The phosphopantetheine attachment site from Ruminiclostridium cellobioparum posed a problem of mixed chemistry. On its largely helical face, small nonpolar side chains lay among lysines and acidic residues, so an antibody had to cover greasy surface while accommodating both kinds of charge.

Target sequence: MIQEKIKHIIAKNLDLQVPLQDIRIDTKLADIGISSITFIKIIVAIETEFDFQFDDVNLDYGKYPDLGSLISYVQFKVNE

Starting antibody Fv: VH: EVQLVESGGGLVQPGGSLRLSCAASGFTIIRPLIHWVRQAPGKGLEWVGWIYPYYGVTDYADSVKGRFTISADTSKNTAYLQMNSLRAEDTAVYYCARFFRKKTETDYWGQGTLVTVSS VL: DIQMTQSPSSLSASVGDRVTITCRASQDIFDSLAWYQQKPGKAPKLLIYSADKLLSGVPSRFSGSGSGTDFTLTISSLQPEDFATYYCQQHYVQDYTFGQGTKVEIK

Backbone model:
Amino acid sequence: MIQEKIKHIIAKNLDLQVPLQDIRIDTKLADIGISSITFIKIIVAIETEFDFQFDDVNLDYGKYPDLGSLISYVQFKVNE
Amino acid sequence: EVQLVESGGGLVQPGGSLRLSCAASGFTIIRPLIHWVRQAPGKGLEWVGWIYPYYGVTDYADSVKGRFTISADTSKNTAYLQMNSLRAEDTAVYYCARFFRKKTETDYWGQGTLVTVSS
Amino acid sequence: DIQMTQSPSSLSASVGDRVTITCRASQDIFDSLAWYQQKPGKAPKLLIYSADKLLSGVPSRFSGSGSGTDFTLTISSLQPEDFATYYCQQHYVQDYTFGQGTKVEIK
């Protein structure tokens, strides 16, 4: 549920040409062309969908080498 | 004690402009999304757009994109809806709202302000 | 935008009846669906969030179900105060849209 929702949020905000099923846990966020503005929109969507606020140190997309690391952070915040 | 109050509605001619205000109390307009939702007389609800004041990021429904602008002044704890190039179909009661968060809060809506676009 | 289609657009029912309203999304929205009640001259009021989560203070006769594209609001035993217009609203991926509404009238 969390993983699939995050994939859909990313796909919607990036207008990806890649099928959703090809976005994997080890997909590097740099490889899918995220701009700083687009990442902020992804954060807003995650915050509203999962009802938490990102910690300030986690607002930089460079903090997340791949999708799996972002998902792990979201899972941590949801279960906190 | 959370309260949203819209103001600035009125009669305006087609092609005209109008700015609505949404004054908040009981919370700070920073992190919550603030939405604008309208309802034409006798019709259903239509989402207009939102602002996330912390980042200054906005989004809009296709029907108003390019004509409407949402902004916020956090020092006045107020959000705004600037409506330009108004058309008859923009006639509606305009609500501002803070939608529900999954924690035990409820949604909050203002009372609405009527905008009439007519010759 | 994700399109939300409600059915029926109106219905007539008696106090005590079981009422069912459906909402269909044009794409998978998982459980990101809310149900609102609106009475004439009033702002909408949230009843259910995340498809099936009843808001605190909302009577237990209201229930929601569904996931993906098909969702249902059920009122198990209609009360006089339940005559209103009901809207579904999706809040998936920042793309907020409402259904067209279902008016529930007294028979």

All structures and outcomes here were computed from modelled interfaces, not measured. Each variant was built on the best design so far, called the reference, and compared with it. Binder residues are marked VH or VL, unmarked residues belong to the target, and numbering is sequential along each chain.

## Variant 1

VH Y55I/K103Y replaced a CDR-H2 tyrosine lying across I40, V44 and L59, and a CDR-H3 lysine against D51. Our model estimated that the pair diminished binding. The isoleucine reached only I40, and the new tyrosine grazed D51. Poorer coverage of the nonpolar patch was a plausible cause.

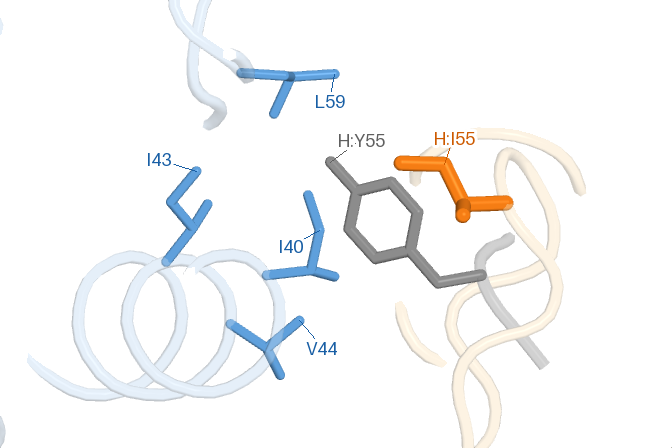
VH Y55I near I40, V44 and L59, with the old side chain gray, the new one orange and target residues blue. Only one of the repeated predictions is pictured each time, with dashes for its possible hydrogen bonds; the description keeps to bonds found in a majority of the models.

## Variant 2

VH R31T/Y55M and VL S32Y/Q94D altered, respectively, salt bridges to E47 and D56, the nonpolar patch contact, a hydrogen bond to E49 and a contact with A45. Binding was predicted to go down sharply. The antibody could not be placed reliably, leaving the cause unresolved.

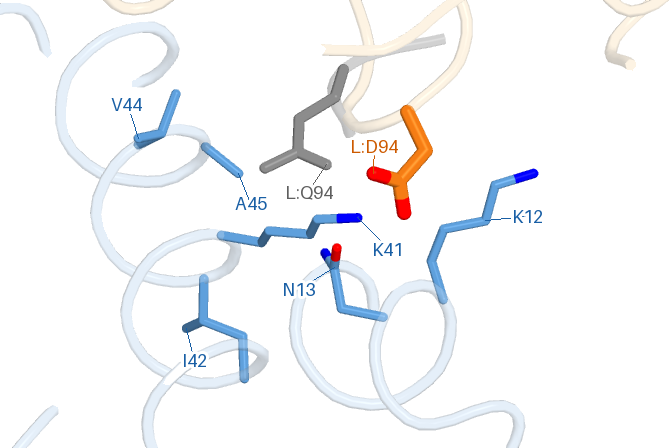
VL Q94D, laid onto the reference pose, near K41, V44 and A45.

## Variant 3

VH Y52D/R101V removed a hydrogen bond to E47 and a salt bridge to D51. VL F30Y/D31N changed a CDR-L1 ring against M1, E4 and K5, and an aspartate paired with K5. This was likely a poorer binder than the reference. The ring kept its contacts, but both salt bridges vanished and VH D52 sat near the similarly charged E47, suggesting an electrostatic cost.

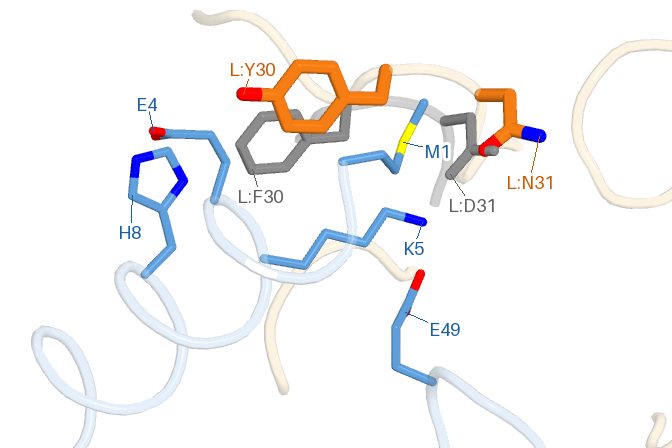
VL F30Y/D31N beside M1, E4 and K5.

## Variant 4

VH K103R and VL F30I/S32N/Q94N changed residues touching D51, the N-terminal stretch, E49 and A45, respectively. Our model estimated that they boosted binding, and all four were carried forward. VH R103 formed a salt bridge with D51, VL I30 met H8, and VL N94 in CDR-L3 met T48, while VL N32 only brushed E49. The added charge pair may have helped, although no substitution was tested alone.

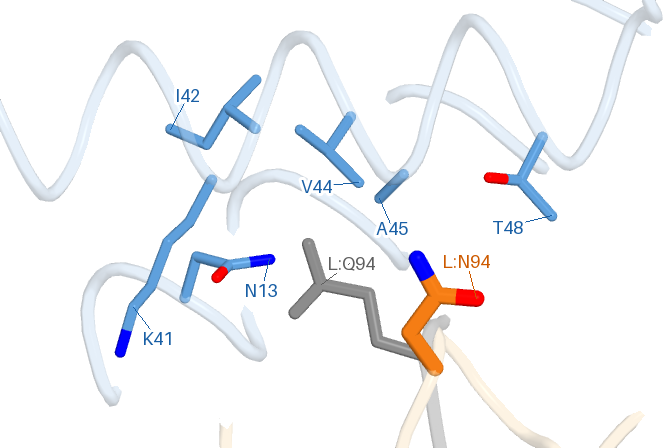
VL Q94N near V44, A45 and T48.

## Variant 5

VH R101V/K102P replaced an arginine bound to D51 and the E47 backbone, and a lysine skimming D51. VL I30T/D95F changed the H8 contact and a salt bridge to K12. Predicted binding fell steeply. The proline and phenylalanine touched D51 and K12, but the threonine had no lasting partner. Losing both salt bridges probably outweighed a new one between VH D59 and K41.

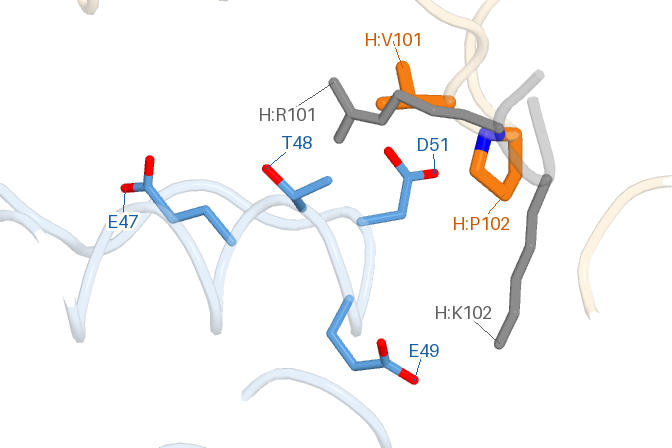
VH R101V/K102P near E47 and D51.

## Variant 6

VH L33V/Y52F/K102R altered a loose contact with V44 and T48, the hydrogen bond to E47 and the lysine near D51, while VL N94W enlarged a residue against T48. The result was likely a far poorer binder. No dependable complex emerged, so crowding by the tryptophan and loss of the tyrosine hydroxyl remained conjectures.

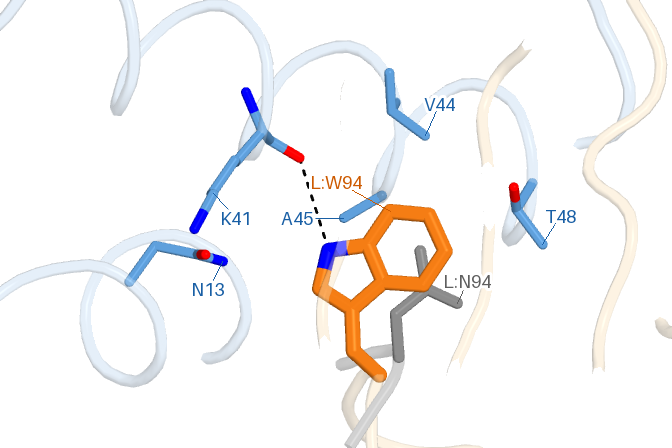
VL N94W near V44, A45 and T48.

## Variant 7

VH L33P changed the CDR-H1 leucine near V44 and T48, and VL I30F/N94Q/D95P changed partners of H8, T48 and K12. Our model estimated a large loss of binding and left the binding geometry uncertain. Proline restricts the backbone, so introducing two may have distorted the loops.

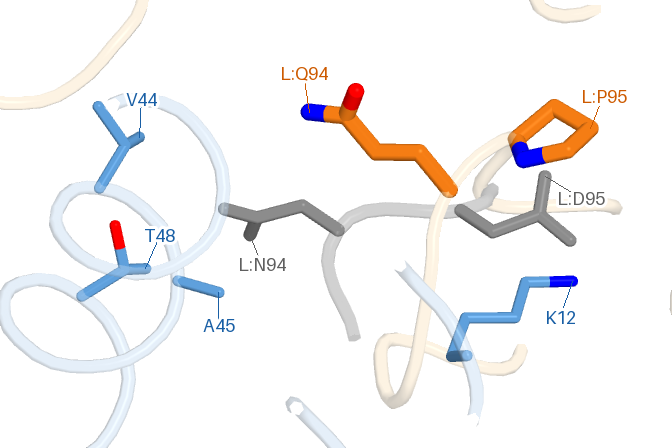
VL N94Q/D95P, laid onto the reference pose, near K12 and T48.

## Variant 8

VH L33H/D59Y replaced the same leucine and an aspartate without a regular partner. VL V93E/N94H replaced a valine against I9 and K12, and the asparagine against T48. Binding was expected to drop greatly. The modelled arrangement was too uncertain to interpret, though a carboxylate beside the nonpolar I9 could have been costly.

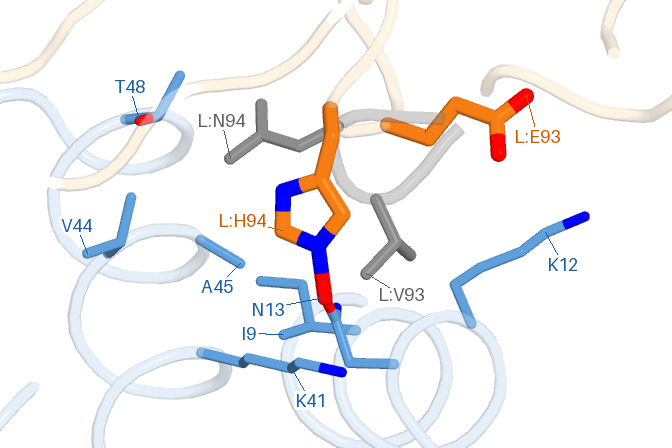
VL V93E/N94H near I9, K12 and T48.

## Variant 9

VH V57L/D107E lengthened a CDR-H2 valine touching I40 and K41, and a CDR-H3 aspartate with no persistent target contact. This was likely a far better binder, and it became the reference. VH L57 lay against K41 and V44, while VH E107 still had no target partner. Elsewhere, VH L33 regained T48 and VH K102 bonded to the E49 backbone. Leucine may have fitted the helix better, but an indirect effect of the glutamate could not be excluded.

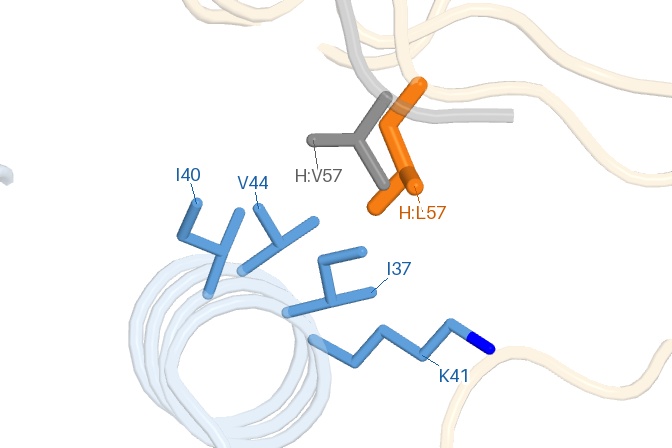
VH V57L beside I40, K41 and V44.

## Variant 10

VH K102Y replaced a lysine that bound E49 and D51 but sat near the positive K5, and VL D28L changed a residue grazing H8. Our model estimated essentially unchanged binding, so the reference stayed. The tyrosine rested on F50 and D51 and bonded to the F50 backbone, while the leucine remained peripheral. These contacts perhaps offset the lost E49 salt bridge.

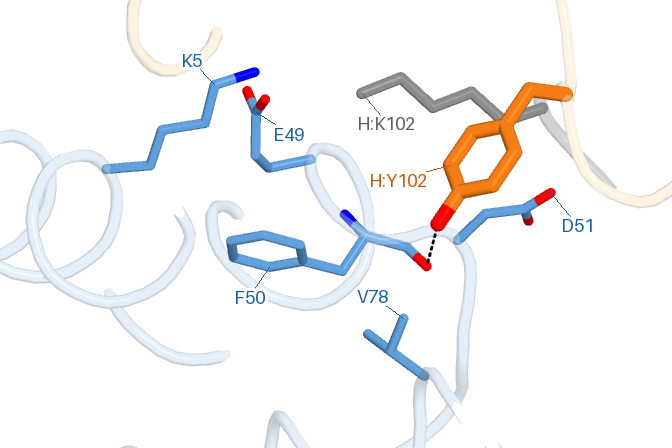
VH K102Y near E49, F50 and D51.

## Variant 11

VH R31P/R101K replaced the arginines paired with E47, D56 and D51. VL I30E/N94W changed residues against K5, H8 and T48. Computed binding went far down, with no trustworthy placement of the antibody. Lost arginine contacts and the bulky tryptophan were both reasonable suspects.

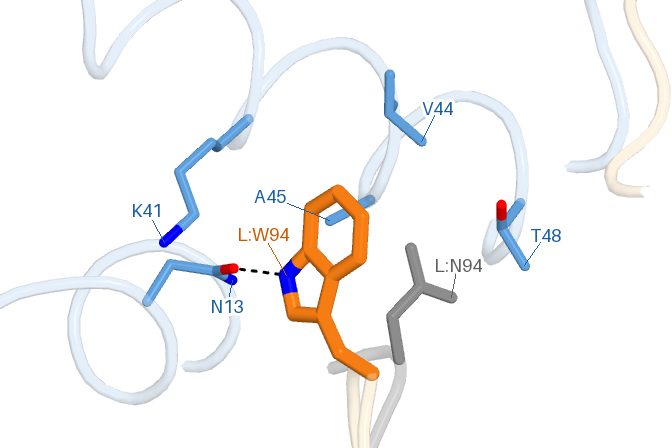
VL N94W near K41, V44 and T48.

## Variant 12

VH R103K replaced an arginine hydrogen-bonded to the backbones of D51 and K77, and VL N94E put a charge at the T48 contact. This was likely a much poorer binder than the reference. The model settled on no clear complex. Burying a carboxylate against the helix might have been costly, since charged groups resist losing their water.

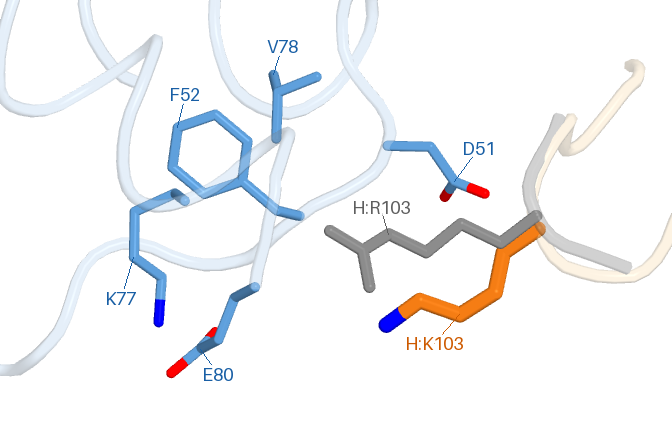
VH R103K near D51 and K77.

## Variant 13

VH Y52H/R101G/R103K altered partners of V44, E47, D51 and K77, and VL D95P replaced a residue now only brushing K12. Our model estimated that binding was greatly diminished. No reliable contacts could be read, though glycine necessarily removed a salt bridge to D51.

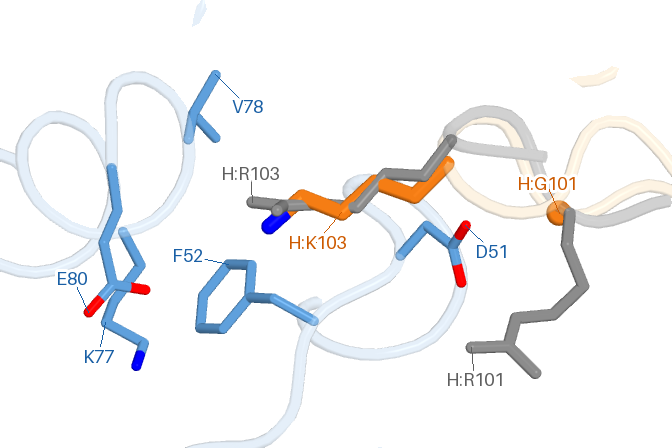
VH R101G/R103K near D51, F52 and K77.

## Variant 14

VH L33T/R103K changed the leucine against T48 and the arginine linking D51 and K77. Binding was predicted to stay about flat, and the reference was kept. The threonine lost T48 and the lysine held only D51, while VH W50 gained V44 and VH Y54 bonded to D56. Lysine thus seemed tolerable here, pointing to VL N94E as the larger problem in variant 12.

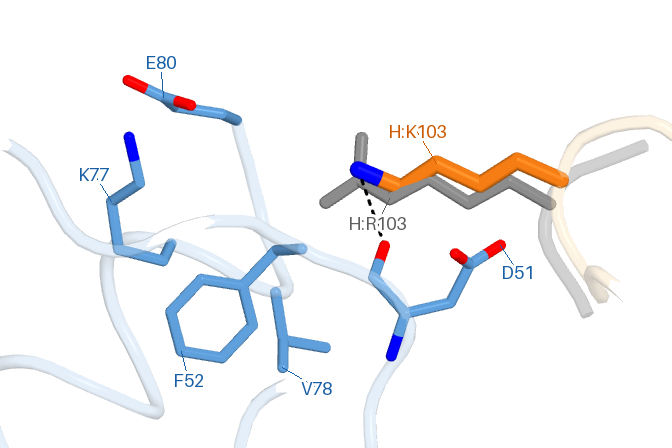
VH R103K beside D51, K77 and V78.

## Variant 15

VH Y52H changed the tyrosine bonded to E47, and VL I30Y/Y92N/V93F changed residues covering K5, H8, I9 and K12. The combination was likely a poorer binder. VL Y30 bonded to H8 and VL F93 spread across more surface, but VH H52 lost the E47 bond and VL N92 lost H8. The new aromatic contacts apparently did not make up for those of the original tyrosines.

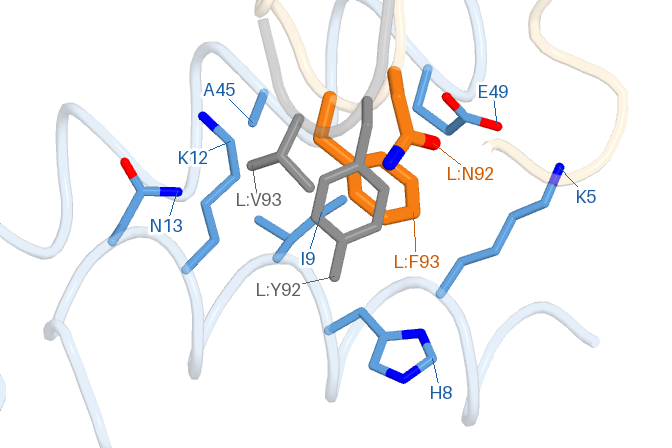
VL Y92N/V93F near H8, I9 and K12.

## Variant 16

VH R103K again replaced the partner of D51 and K77, now with VL N94Q at the T48 contact. Our model estimated that binding weakened. The lysine kept D51 and the glutamine touched A45 and T48, but VH K102 and VL N32 lost hydrogen bonds to E49. Given variant 14, the longer amide may have nudged the interface out of register.

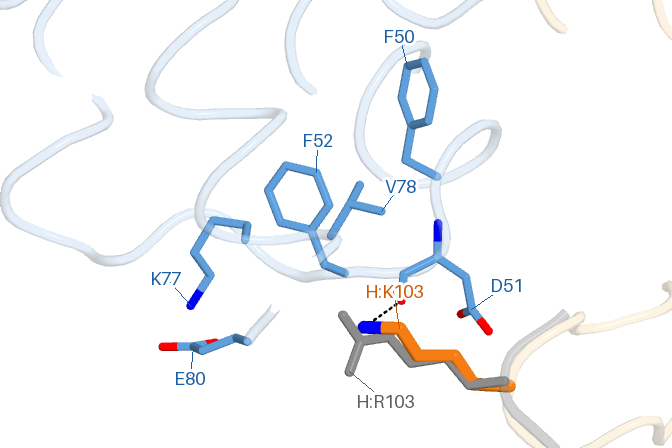
VH R103K near F50, D51 and K77.

## Variant 17

VH Y55M/R103N replaced the ring over I40 and V44 and the arginine reaching D51 and K77. Predicted binding went down. Methionine kept only I40, asparagine held D51 without K77, and VH K102 lost its E49 salt bridge. As in variant 1, a nonaromatic replacement seemed to cover the patch less well.

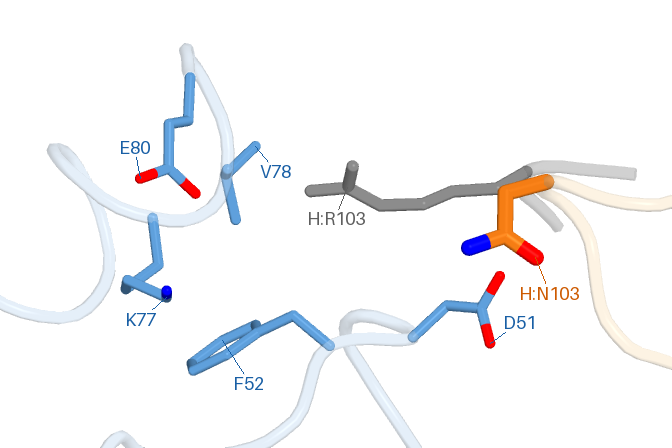
VH R103N near D51 and K77.

## Variant 18

VH L57I/R103H changed partners of K41, V44, D51 and K77, and VL I30Q/N94L changed those of K5, H8 and T48. This was likely a weaker binder than the reference. VH I57 kept its contacts and VL L94 added V44 and A45. VL Q30 bonded to H8 but left K5, and VH H103 lost K77 and part of the bonding to D51. Polar losses possibly outweighed the extra nonpolar contact.

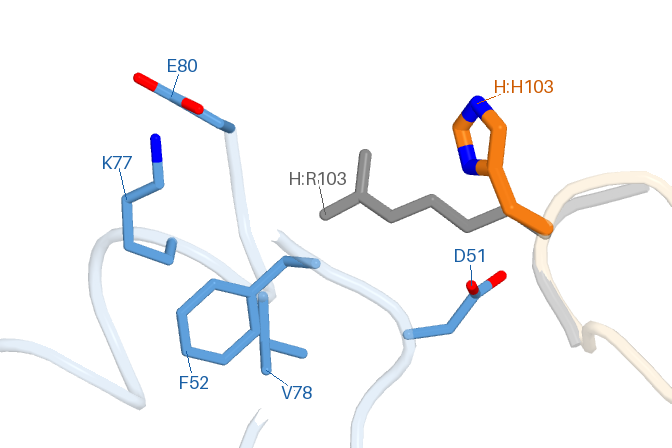
VH R103H near D51 and K77.

## The final design

Variant 9 was the best overall, predicted to bind far better than the start and modelled with a confident interface. It carried VH V57L/K103R/D107E and VL F30I/S32N/Q94N.

Final sequence: VH: EVQLVESGGGLVQPGGSLRLSCAASGFTIIRPLIHWVRQAPGKGLEWVGWIYPYYGLTDYADSVKGRFTISADTSKNTAYLQMNSLRAEDTAVYYCARFFRKRTETEYWGQGTLVTVSS VL: DIQMTQSPSSLSASVGDRVTITCRASQDIIDNLAWYQQKPGKAPKLLIYSADKLLSGVPSRFSGSGSGTDFTLTISSLQPEDFATYYCQQHYVNDYTFGQGTKVEIK

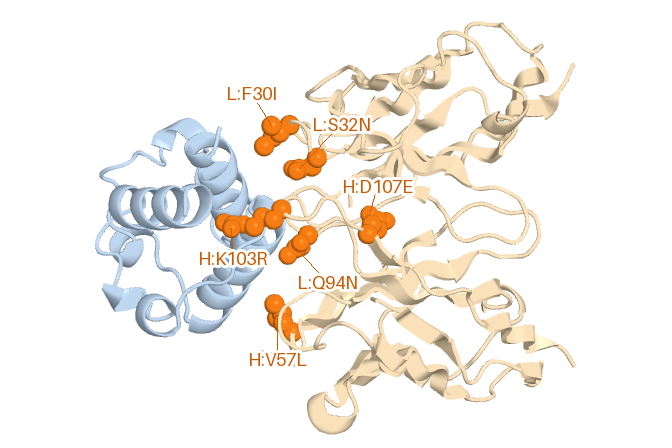
The final complex, with the target pale blue, the binder pale orange and side chains that differ from the start as orange spheres.

The predictions favored broad nonpolar coverage of I40, K41 and V44, supplied by tyrosine at VH 55 and leucine at VH 57, with VH Y52 also hydrogen-bonding to E47. They favored positive side chains along the acidic edge: VH R31 for E47 and D56, and VH R101 for D51. Arginine at VH 103 reached the backbones of D51 and K77, though lysine was tolerated in one pairing. On the light chain, VL I30, VL Y92 and VL V93 covered the first helix, and a compact, neutral asparagine at VL 94 suited T48.

Because substitutions always came in groups, these preferences remained inferences. VH 33 and VH 102 allowed some change. The predictions disfavored designs that stripped away the arginine salt bridges, replaced interface tyrosines, put prolines into contact loops, or placed an acidic or larger side chain at VL 94.